# Mutating a minibinder against a secreted protein

The target is a secreted protein, or possibly one domain of it: MNHGEHNHHHHHHAKSELKTDVTYDNGKIMIKLEDNNGAPPELAVQHEKEMHFIIISNDLEEYYHLHPVKEKHGLYSVNQVLSNGTYQAFVDITPENKEYQIKPNTLQVGTGETRKVSLGEKDNWTKERGGKTVTLHPVDAMVGEEVPLVFDTQGEKSDPYLGALGHVVIIDENVEHYIHVHPETEVTTTFNAHFQTPGMYKIWAEFKFGENVEVYPFIIEVKE

The starting design is an 86-residue minibinder: QLDELWRENSRRILEKLAEFVARALEKVAPKLSPGMRERLEAAYAEVLRALEADDAGRASAEELEDVKMRAFRALYEAPEERRRRQ

Computed backbone of the complex, before any changes:
């Protein structure tokens, strides 16, 4: 019977050769990485960082994009105070010579629970944050296809940020499927995504204007 | 530098808009009113001309931006957008 109790930490997914352990204690978050031998992995630098750490509340209303500091090989930390509730944390890394699939790490802060929600299809395709407007162009998103997400900053020129003109994170409404999204090129505000399952997804598009990074949320439906 | 970066970005956006408009016209052609079809076809032609002008070094960043905004308006005001929302 022990097989089922260990699946989500060891070999539940045949493709993952790395496990992550994430803890939260009064605003200090520790992230420990171990390969199948208990040894810390080597990480490549992607988008100017070894680790991108994403925290999303279960109801998809809170979004944090953090860059933890390496304390020692295989151990990272970052300070972030979280309100009471349930969060899913994603360790976005590129281990060298190892297969790795990003999975949610559940963080419970305090005793209150945050319920997952169903995303509606109603959305405003143009969002304003800090006086800067961003529009997501119409999207015809299908499973199994490369989906270009075309963001228009409407004459407002974003500054380079993490090696590109923006950064995009996508998660399904159940906060389970983290979608890797890459800029089409370093000089574009178009980002290519691939989806494995249909359904409703939330997008957080980040653009830097001057010294400020603004986060623009959008909702899309991915069809079969 | 930054200006060249944004010219290249505007160029890429126009290429994606051309691809999207072409697919939209193919998918919904029987359902479009003659007026709406004509408007989308005009936007598509304008985007293609802007891309050709940019290939020849004849397009300014402002011209590319203006074409982007016009094409964007045509897409969001098209009957396809209304049917998808209704």
């Amino acid at each position: 019977m022990n097989h089922g109790e260990h699946n989500h930490h060891h070999h539940h997914h045949a493709k993952s050769e790395l496990k992550t352990d994430v803890t939260y204690d009064n605003g200090k978050i520790m992230i420990k990485l171990e390969d199948n031998n208990g040894a810390p992995p080597e990480l490549a630098v992607q988008h100017e960082k070894e680790m991108h750490f994403i925290i999303i509340s279960n109801d998809l209303e809170e979004y944090y994009h953090l860059h933890p500091v390496k304390e020692k090989h295989g151990l990272y930390s970052v300070n972030q105070v979280l309100s009471n509730g349930t969060y899913q944390a994603f360790v976005d890394i590129t281990p060298e010579n190892k297969e790795y699939q990003i999975k949610p790490n559940t963080l419970q802060v305090g005793t209150g629970e945050t319920r997952k929600v169903s995303l509606g299809e109603k959305d405003n395709w143009t969002k304003e944050r800090g006086g800067k407007t961003v529009t997501l162009h119409p999207v015809d998103a299908m499973v199994g296809e490369e989906v270009p997400l075309v963001f228009d900053t409407q004459g407002e020129k974003s500054d380079p940020y993490l090696g590109a003109l923006g950064h995009v994170v996508i998660i399904d409404e159940n906060v389970e499927h983290y979608i890797h999204v890459h800029p089409e090129t370093e000089v574009t505000t178009t980002f290519n995504a691939h989806f494995q399952t249909p359904g409703m997804y939330k997008i957080w598009a980040e653009f830097k204007f001057g010294e400020n990074v603004e986060v623009y949320p959008f909702i899309i439906e991915v069809k079969e | 530098q930054l200006d060249e970066l944004w010219r290249e970005n505007s160029r890429r956006i126009l290429e994606k808009l051309a691809e999207f408009v072409a697919r939209a016209l193919e998918k919904v052609a029987p359902k479009l009113s003659p007026g709406m079809r004509e408007r989308l076809e005009a936007a598509y032609a304008e985007v293609l001309r802007a891309l050709e002008a940019d290939d020849a070094g004849r397009a300014s960043a402002e011209e590319l931006e203006d074409v982007k905004m016009r094409a964007f308006r045509a897409l969001y005001e098209a009957p396809e957008e209304r049917r998808r929302r209704q």

The site spans strands and loops of the target. His137, Pro138, Pro148 and Val150 offer surfaces to pack against, while Asp140, Asp152, Lys157 and Glu184 supply charges. The binder meets them with its first and third helices. Every residue numbered above 100 here belongs to the target, and the rest belong to the binder.

Each mutant is built from, and compared with, the best design so far, called the incumbent. All structures and binding effects are computed rather than measured, so they may be mistaken.

1. What do p.Leu5Ile and p.Trp6Glu do at the start of helix 1? Prediction: the pair is expected to be highly damaging. In the incumbent, Leu5 touches Leu165 and Val187, while Trp6 lies against Lys157, Ser158 and Thr189. The mutant has no reliable pose. Losing the large ring is a plausible cause, but the two mutations cannot be separated.

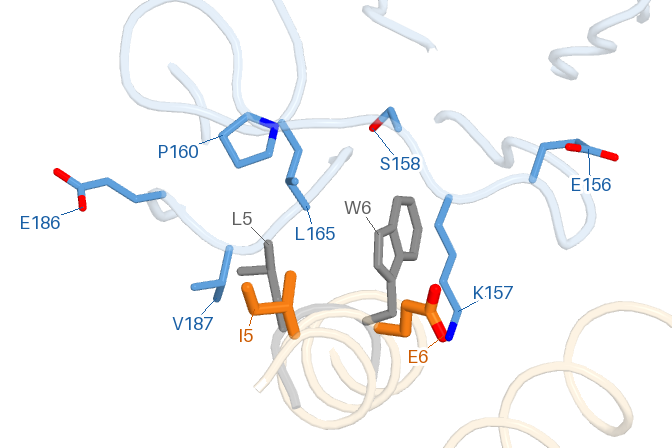
Mutations p.Leu5Ile and p.Trp6Glu overlaid on the incumbent's pose near Lys157 and Leu165, with old side chains gray, new ones orange and target residues blue. Dashes in these pictures mark polar contacts in a single prediction; the text goes by what most predictions agree on, which may be fewer bonds.

2. How does p.Phe20Leu fare, farther along helix 1? Prediction: this mutant is modelled to bind worse. Phe20 rests on Pro138, and with leucine the binder's placement becomes uncertain. Aromatic faces pair well with proline rings, which a branched side chain may fail to reproduce.

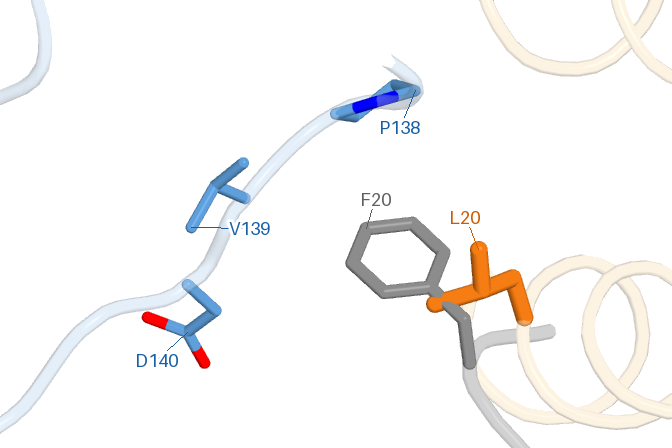
The p.Phe20Leu mutation beside target Pro138, Val139 and Asp140.

3. What happens with p.Phe72Lys in helix 3? Prediction: binding is expected to diminish. Phe72 covers Thr135 and His137, whereas the lysine mutant settles into no convincing arrangement. A long, positively charged side chain may be a poor match for this patch.

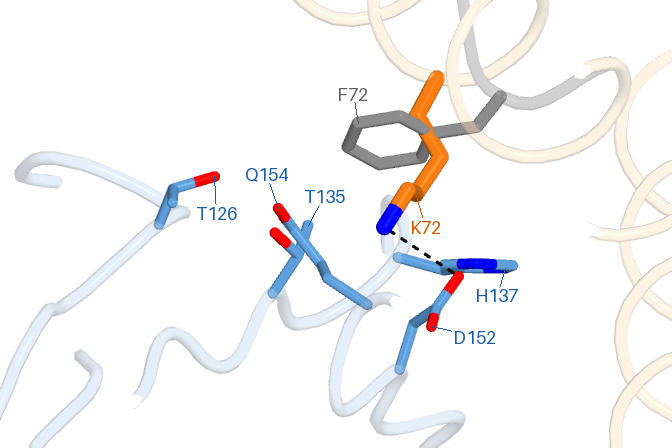
The p.Phe72Lys mutation near target Thr135, His137 and Asp152.

4. Does p.Arg85Trp, at the end of helix 3, make a difference? Prediction: it is computed to be harmless, with no real gain, so the incumbent stays. Arg85 only grazes Asp123, while tryptophan reaches Trp125 and Pro138. The contacts do not explain why this extra packing earns nothing.

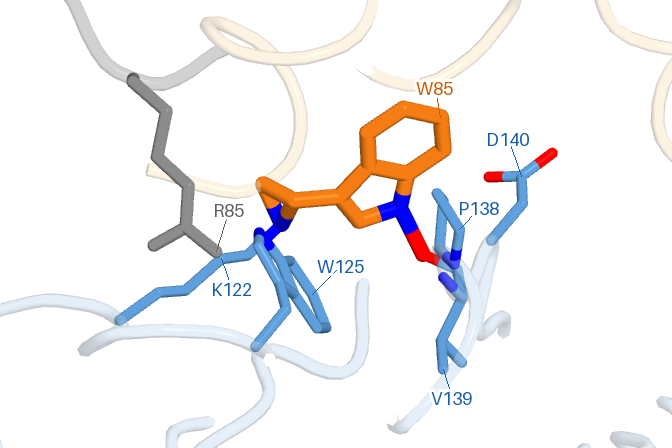
The p.Arg85Trp mutation near target Trp125 and Pro138, with the old binder overlaid on the new pose.

5. What about exchanging aromatic rings with p.Trp6Tyr? Prediction: the swap is expected to destabilize the complex. Besides packing, Trp6 forms a hydrogen bond to the backbone of Ser158. Tyrosine yields no dependable pose, suggesting that tryptophan's size or bonding geometry matters beyond simply being aromatic.

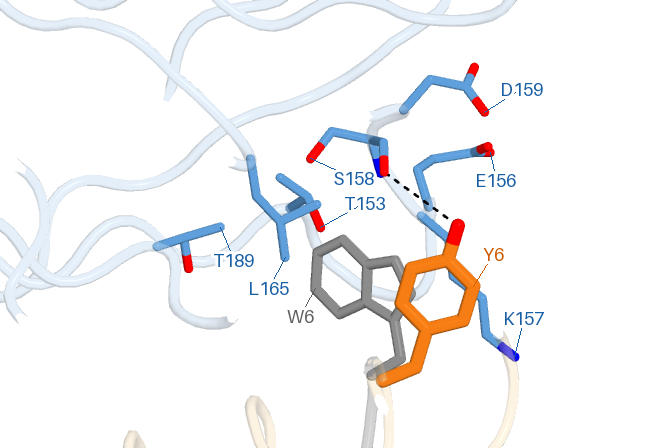
The p.Trp6Tyr mutation among target Lys157, Ser158 and Thr189.

6. How do p.Ser10Asn and p.Lys16Tyr act together in helix 1? Prediction: the mutant is modelled to bind better, and it becomes the incumbent. Position 10 makes no lasting contact before or after. Lys16 forms a salt bridge with Glu184; Tyr16 gives that up, keeps Pro148 and Val150, and adds packing on His137 and a hydrogen bond to the Pro138 backbone. A ring plausibly suits this partly nonpolar surface, though neither mutation is tested alone.

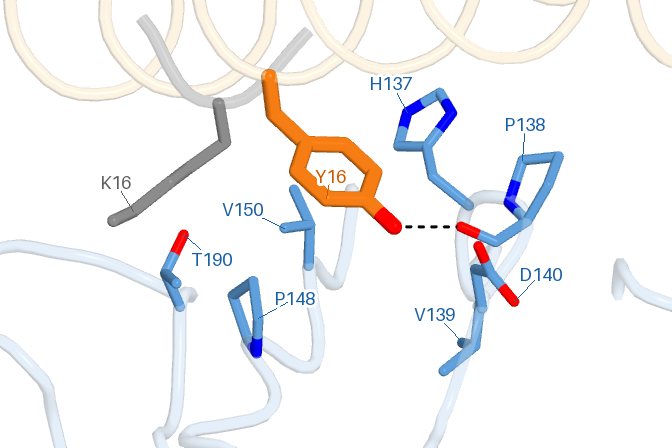
The p.Lys16Tyr mutation with target His137, Pro138, Pro148 and Val150.

7. What follows from p.Lys68Tyr in helix 3? Prediction: it is expected to diminish binding sharply. Lys68 leans on Asp152 and pairs with its negative charge, while the mutant cannot be placed with confidence. Neutral tyrosine cannot make that salt bridge, which likely accounts for the loss.

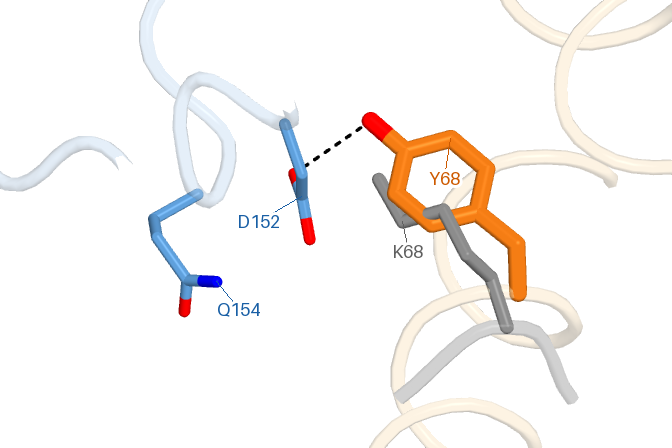
The p.Lys68Tyr mutation beside target Asp152 and Gln154.

8. What does the extra bulk of p.Leu17Trp do in helix 1? Prediction: it is modelled as tolerated, with binding about level, and is not kept. Either side chain contacts His137. Phe20 and Phe72 gain packing while Trp6 and Ile13 lose some, so the shifts may cancel.

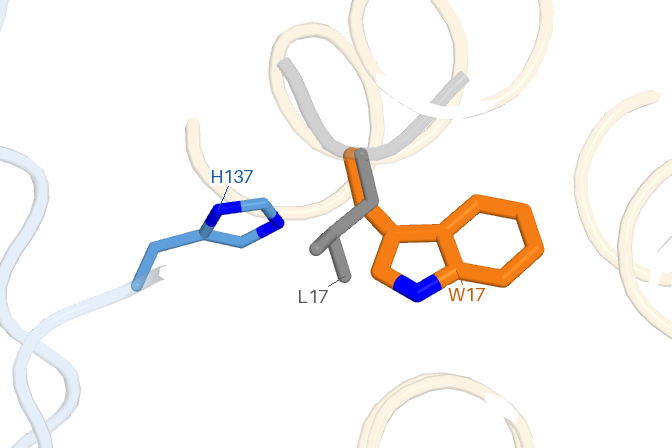
The p.Leu17Trp mutation next to target His137.

9. And p.Leu75Phe, in helix 3? Prediction: computed binding hardly changes, and the incumbent stands. Leu75 touches Pro138, but phenylalanine holds no consistent contact with the target. This position apparently contributes little.

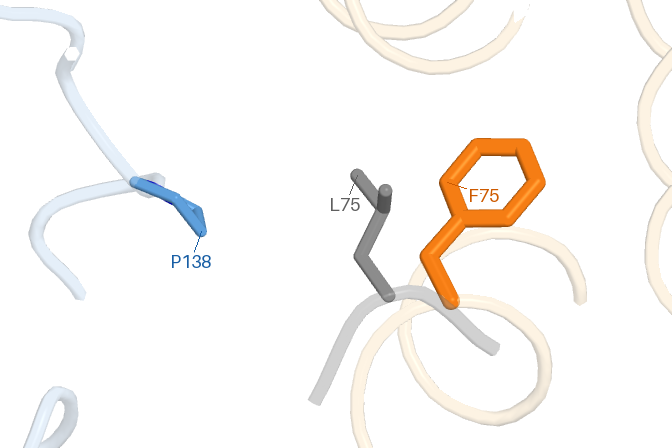
The p.Leu75Phe mutation next to target Pro138.

10. What if helix 3 trades rings for smaller side chains, through p.Phe72Ser and p.Tyr76Val? Prediction: the pair is expected to be roughly neutral, and it is not carried forward. Phe72 packs against Thr135 and His137; Tyr76 meets Trp125, Thr135 and Pro138 and bonds to the Leu136 backbone. Ser72 merely brushes His137, as Val76 does Trp125. The contacts leave it unclear why this costs so little.

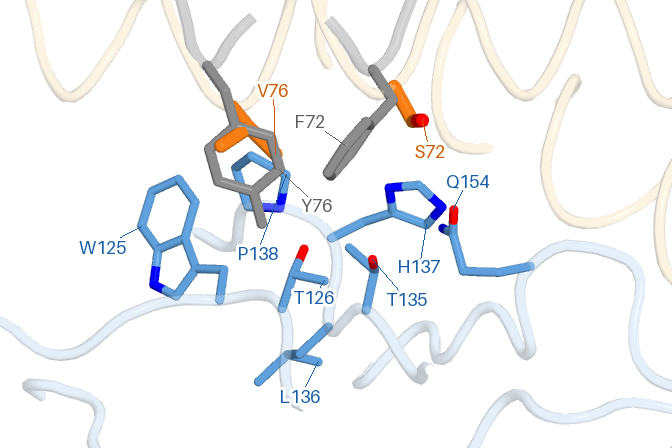
Mutations p.Phe72Ser and p.Tyr76Val near target Trp125, Thr135 and His137.

11. How does helix 1 respond to p.Trp6Gly with p.Tyr16Trp? Prediction: this mutant is modelled to bind far worse. No trustworthy pose remains. Glycine removes the ring lying against Lys157, Ser158, Leu165 and Thr189, and tends to loosen helices. Tryptophan might also crowd the space Tyr16 fills near Pro148 and Val150, so either mutation could contribute.

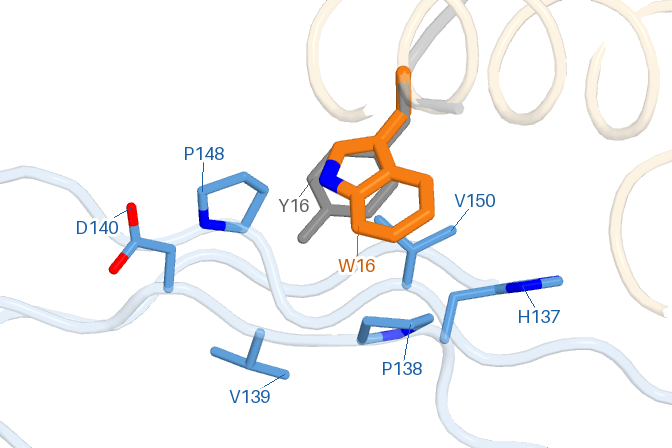
The p.Tyr16Trp mutation overlaid on the incumbent's pose near target His137, Pro148 and Val150.

12. What comes of p.Pro79Arg, late in helix 3? Prediction: it is expected to boost binding, and the mutant takes over as incumbent. Pro79 has no regular partner on the target. Arginine lies along Pro138, donates a hydrogen bond to the Val139 backbone and forms a salt bridge with Asp140. Its reach and charge seem to extend the interface onto this acidic loop.

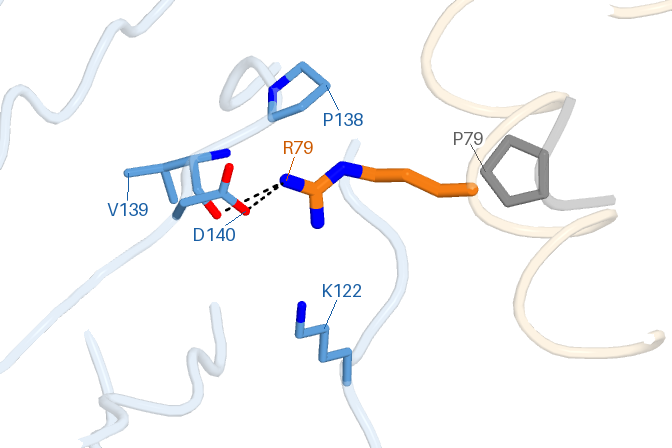
The p.Pro79Arg mutation with target Pro138, Val139 and Asp140.

13. How does a polar side chain, p.Leu17Gln, fare in helix 1? Prediction: the mutation is computed to be advantageous, and it joins the incumbent. Leucine only packs against His137, while glutamine also hydrogen-bonds to it. Nearby, Tyr16 switches its hydrogen bond from the Pro138 backbone to Glu184. Since tryptophan brings no gain at position 17, polar pairing probably matters more than size.

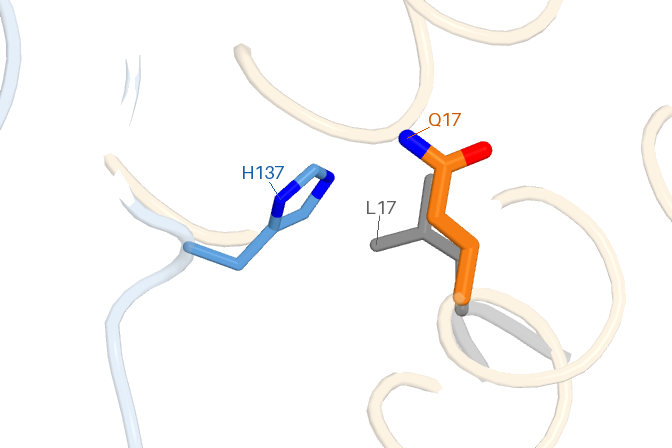
The p.Leu17Gln mutation beside target His137.

14. What is the effect of adding positive charge to both helices with p.Tyr16Arg and p.Phe72Lys? Prediction: together they are expected to destabilize the complex severely. Tyr16 now spans Pro148, Val150, Glu184 and Thr190, and Phe72 spans Trp125, Thr135, His137 and Pro138. Without these rings, no clear binding arrangement emerges. Lys72 is already unfavorable in mutant 3, so the share due to Arg16 is unknown.

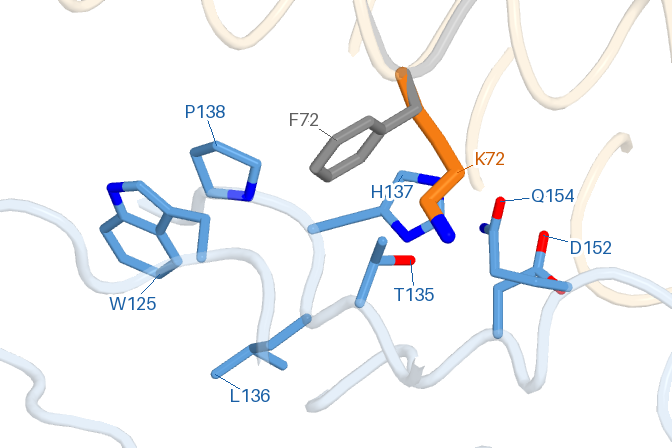
The p.Phe72Lys mutation overlaid on the incumbent's pose near target Trp125, Thr135 and His137.

15. What about the uncharged p.Phe72Asn? Prediction: it is modelled as harmful. Asparagine keeps Trp125 and hydrogen-bonds to His137, but gives up the ring's broader packing, and Tyr16 loses its bond to Glu184. Those losses may outweigh the new bond. Serine is tolerated here alongside Val76 in an earlier incumbent, so the ring's value may depend on its surroundings.

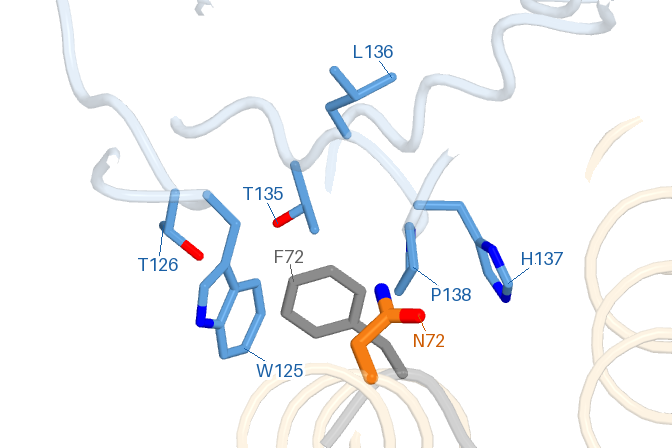
The p.Phe72Asn mutation among target Trp125, Thr135, His137 and Pro138.

16. What does p.Arg12Tyr do in helix 1? Prediction: the mutant is expected to bind worse. Arg12 forms a salt bridge with Glu184, whereas tyrosine rests against Thr188. That packing seems a poor substitute for the charge pair, and the distant bridge from Arg79 to Glu121 also disappears.

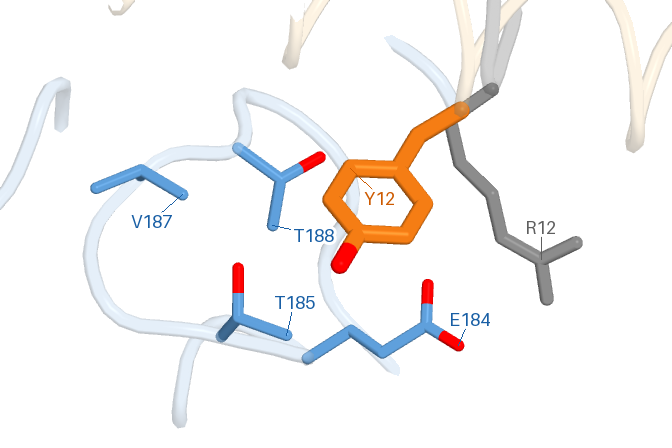
The p.Arg12Tyr mutation near target Glu184 and Thr188.

17. How does p.Asp3Phe play out at the tip of helix 1? Prediction: it is computed to be very damaging. Asp3 pairs with the positive charge of Lys157, but phenylalanine finds no stable partner. Trp6, Asn9 and Tyr16 each lose contact too, suggesting that the salt bridge helps hold the helix in place.

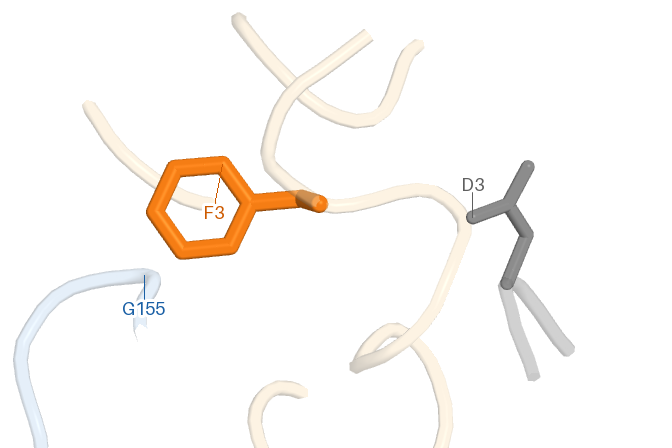
The p.Asp3Phe mutation near target Gly155, with the old binder overlaid on the new pose.

The best design overall is mutant 13, which carries p.Ser10Asn, p.Lys16Tyr, p.Leu17Gln and p.Pro79Arg. It has a confidently modelled interface and is predicted to bind far better than the starting design.

Its sequence is: QLDELWRENNRRILEYQAEFVARALEKVAPKLSPGMRERLEAAYAEVLRALEADDAGRASAEELEDVKMRAFRALYEAREERRRRQ

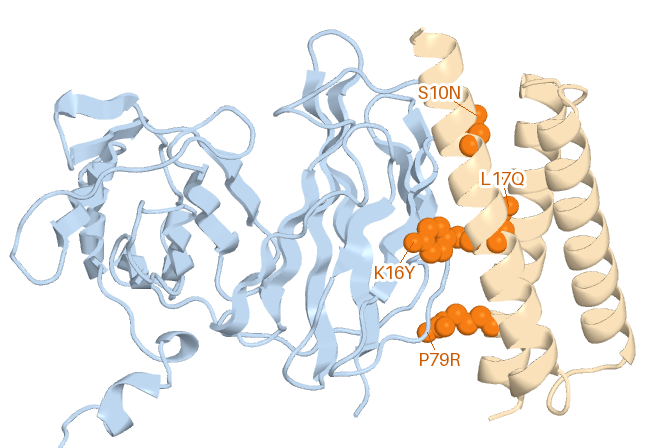
The final complex, with the target pale blue, the binder pale orange and the mutated side chains as orange spheres.

What does this target want from a binder? The predictions favor complementary charges around the site: binder Asp3 for target Lys157, Arg12 for Glu184, Lys68 for Asp152, and Arg79 for Asp140 and Glu121. They also favor particular rings: tryptophan at 6 against the Lys157 loop, tyrosine at 16 and phenylalanine at 20 over Pro148 and Val150, and, in the final context, phenylalanine at 72 by Trp125 and His137. At 17, they prefer a glutamine that hydrogen-bonds to His137.

The same predictions argue against replacing the charges at 3, 12 or 68 with aromatics, shrinking Trp6 or Phe20, and putting lysine or asparagine at 72. Extra bulk at 17, 75 or 85 brings no predicted benefit.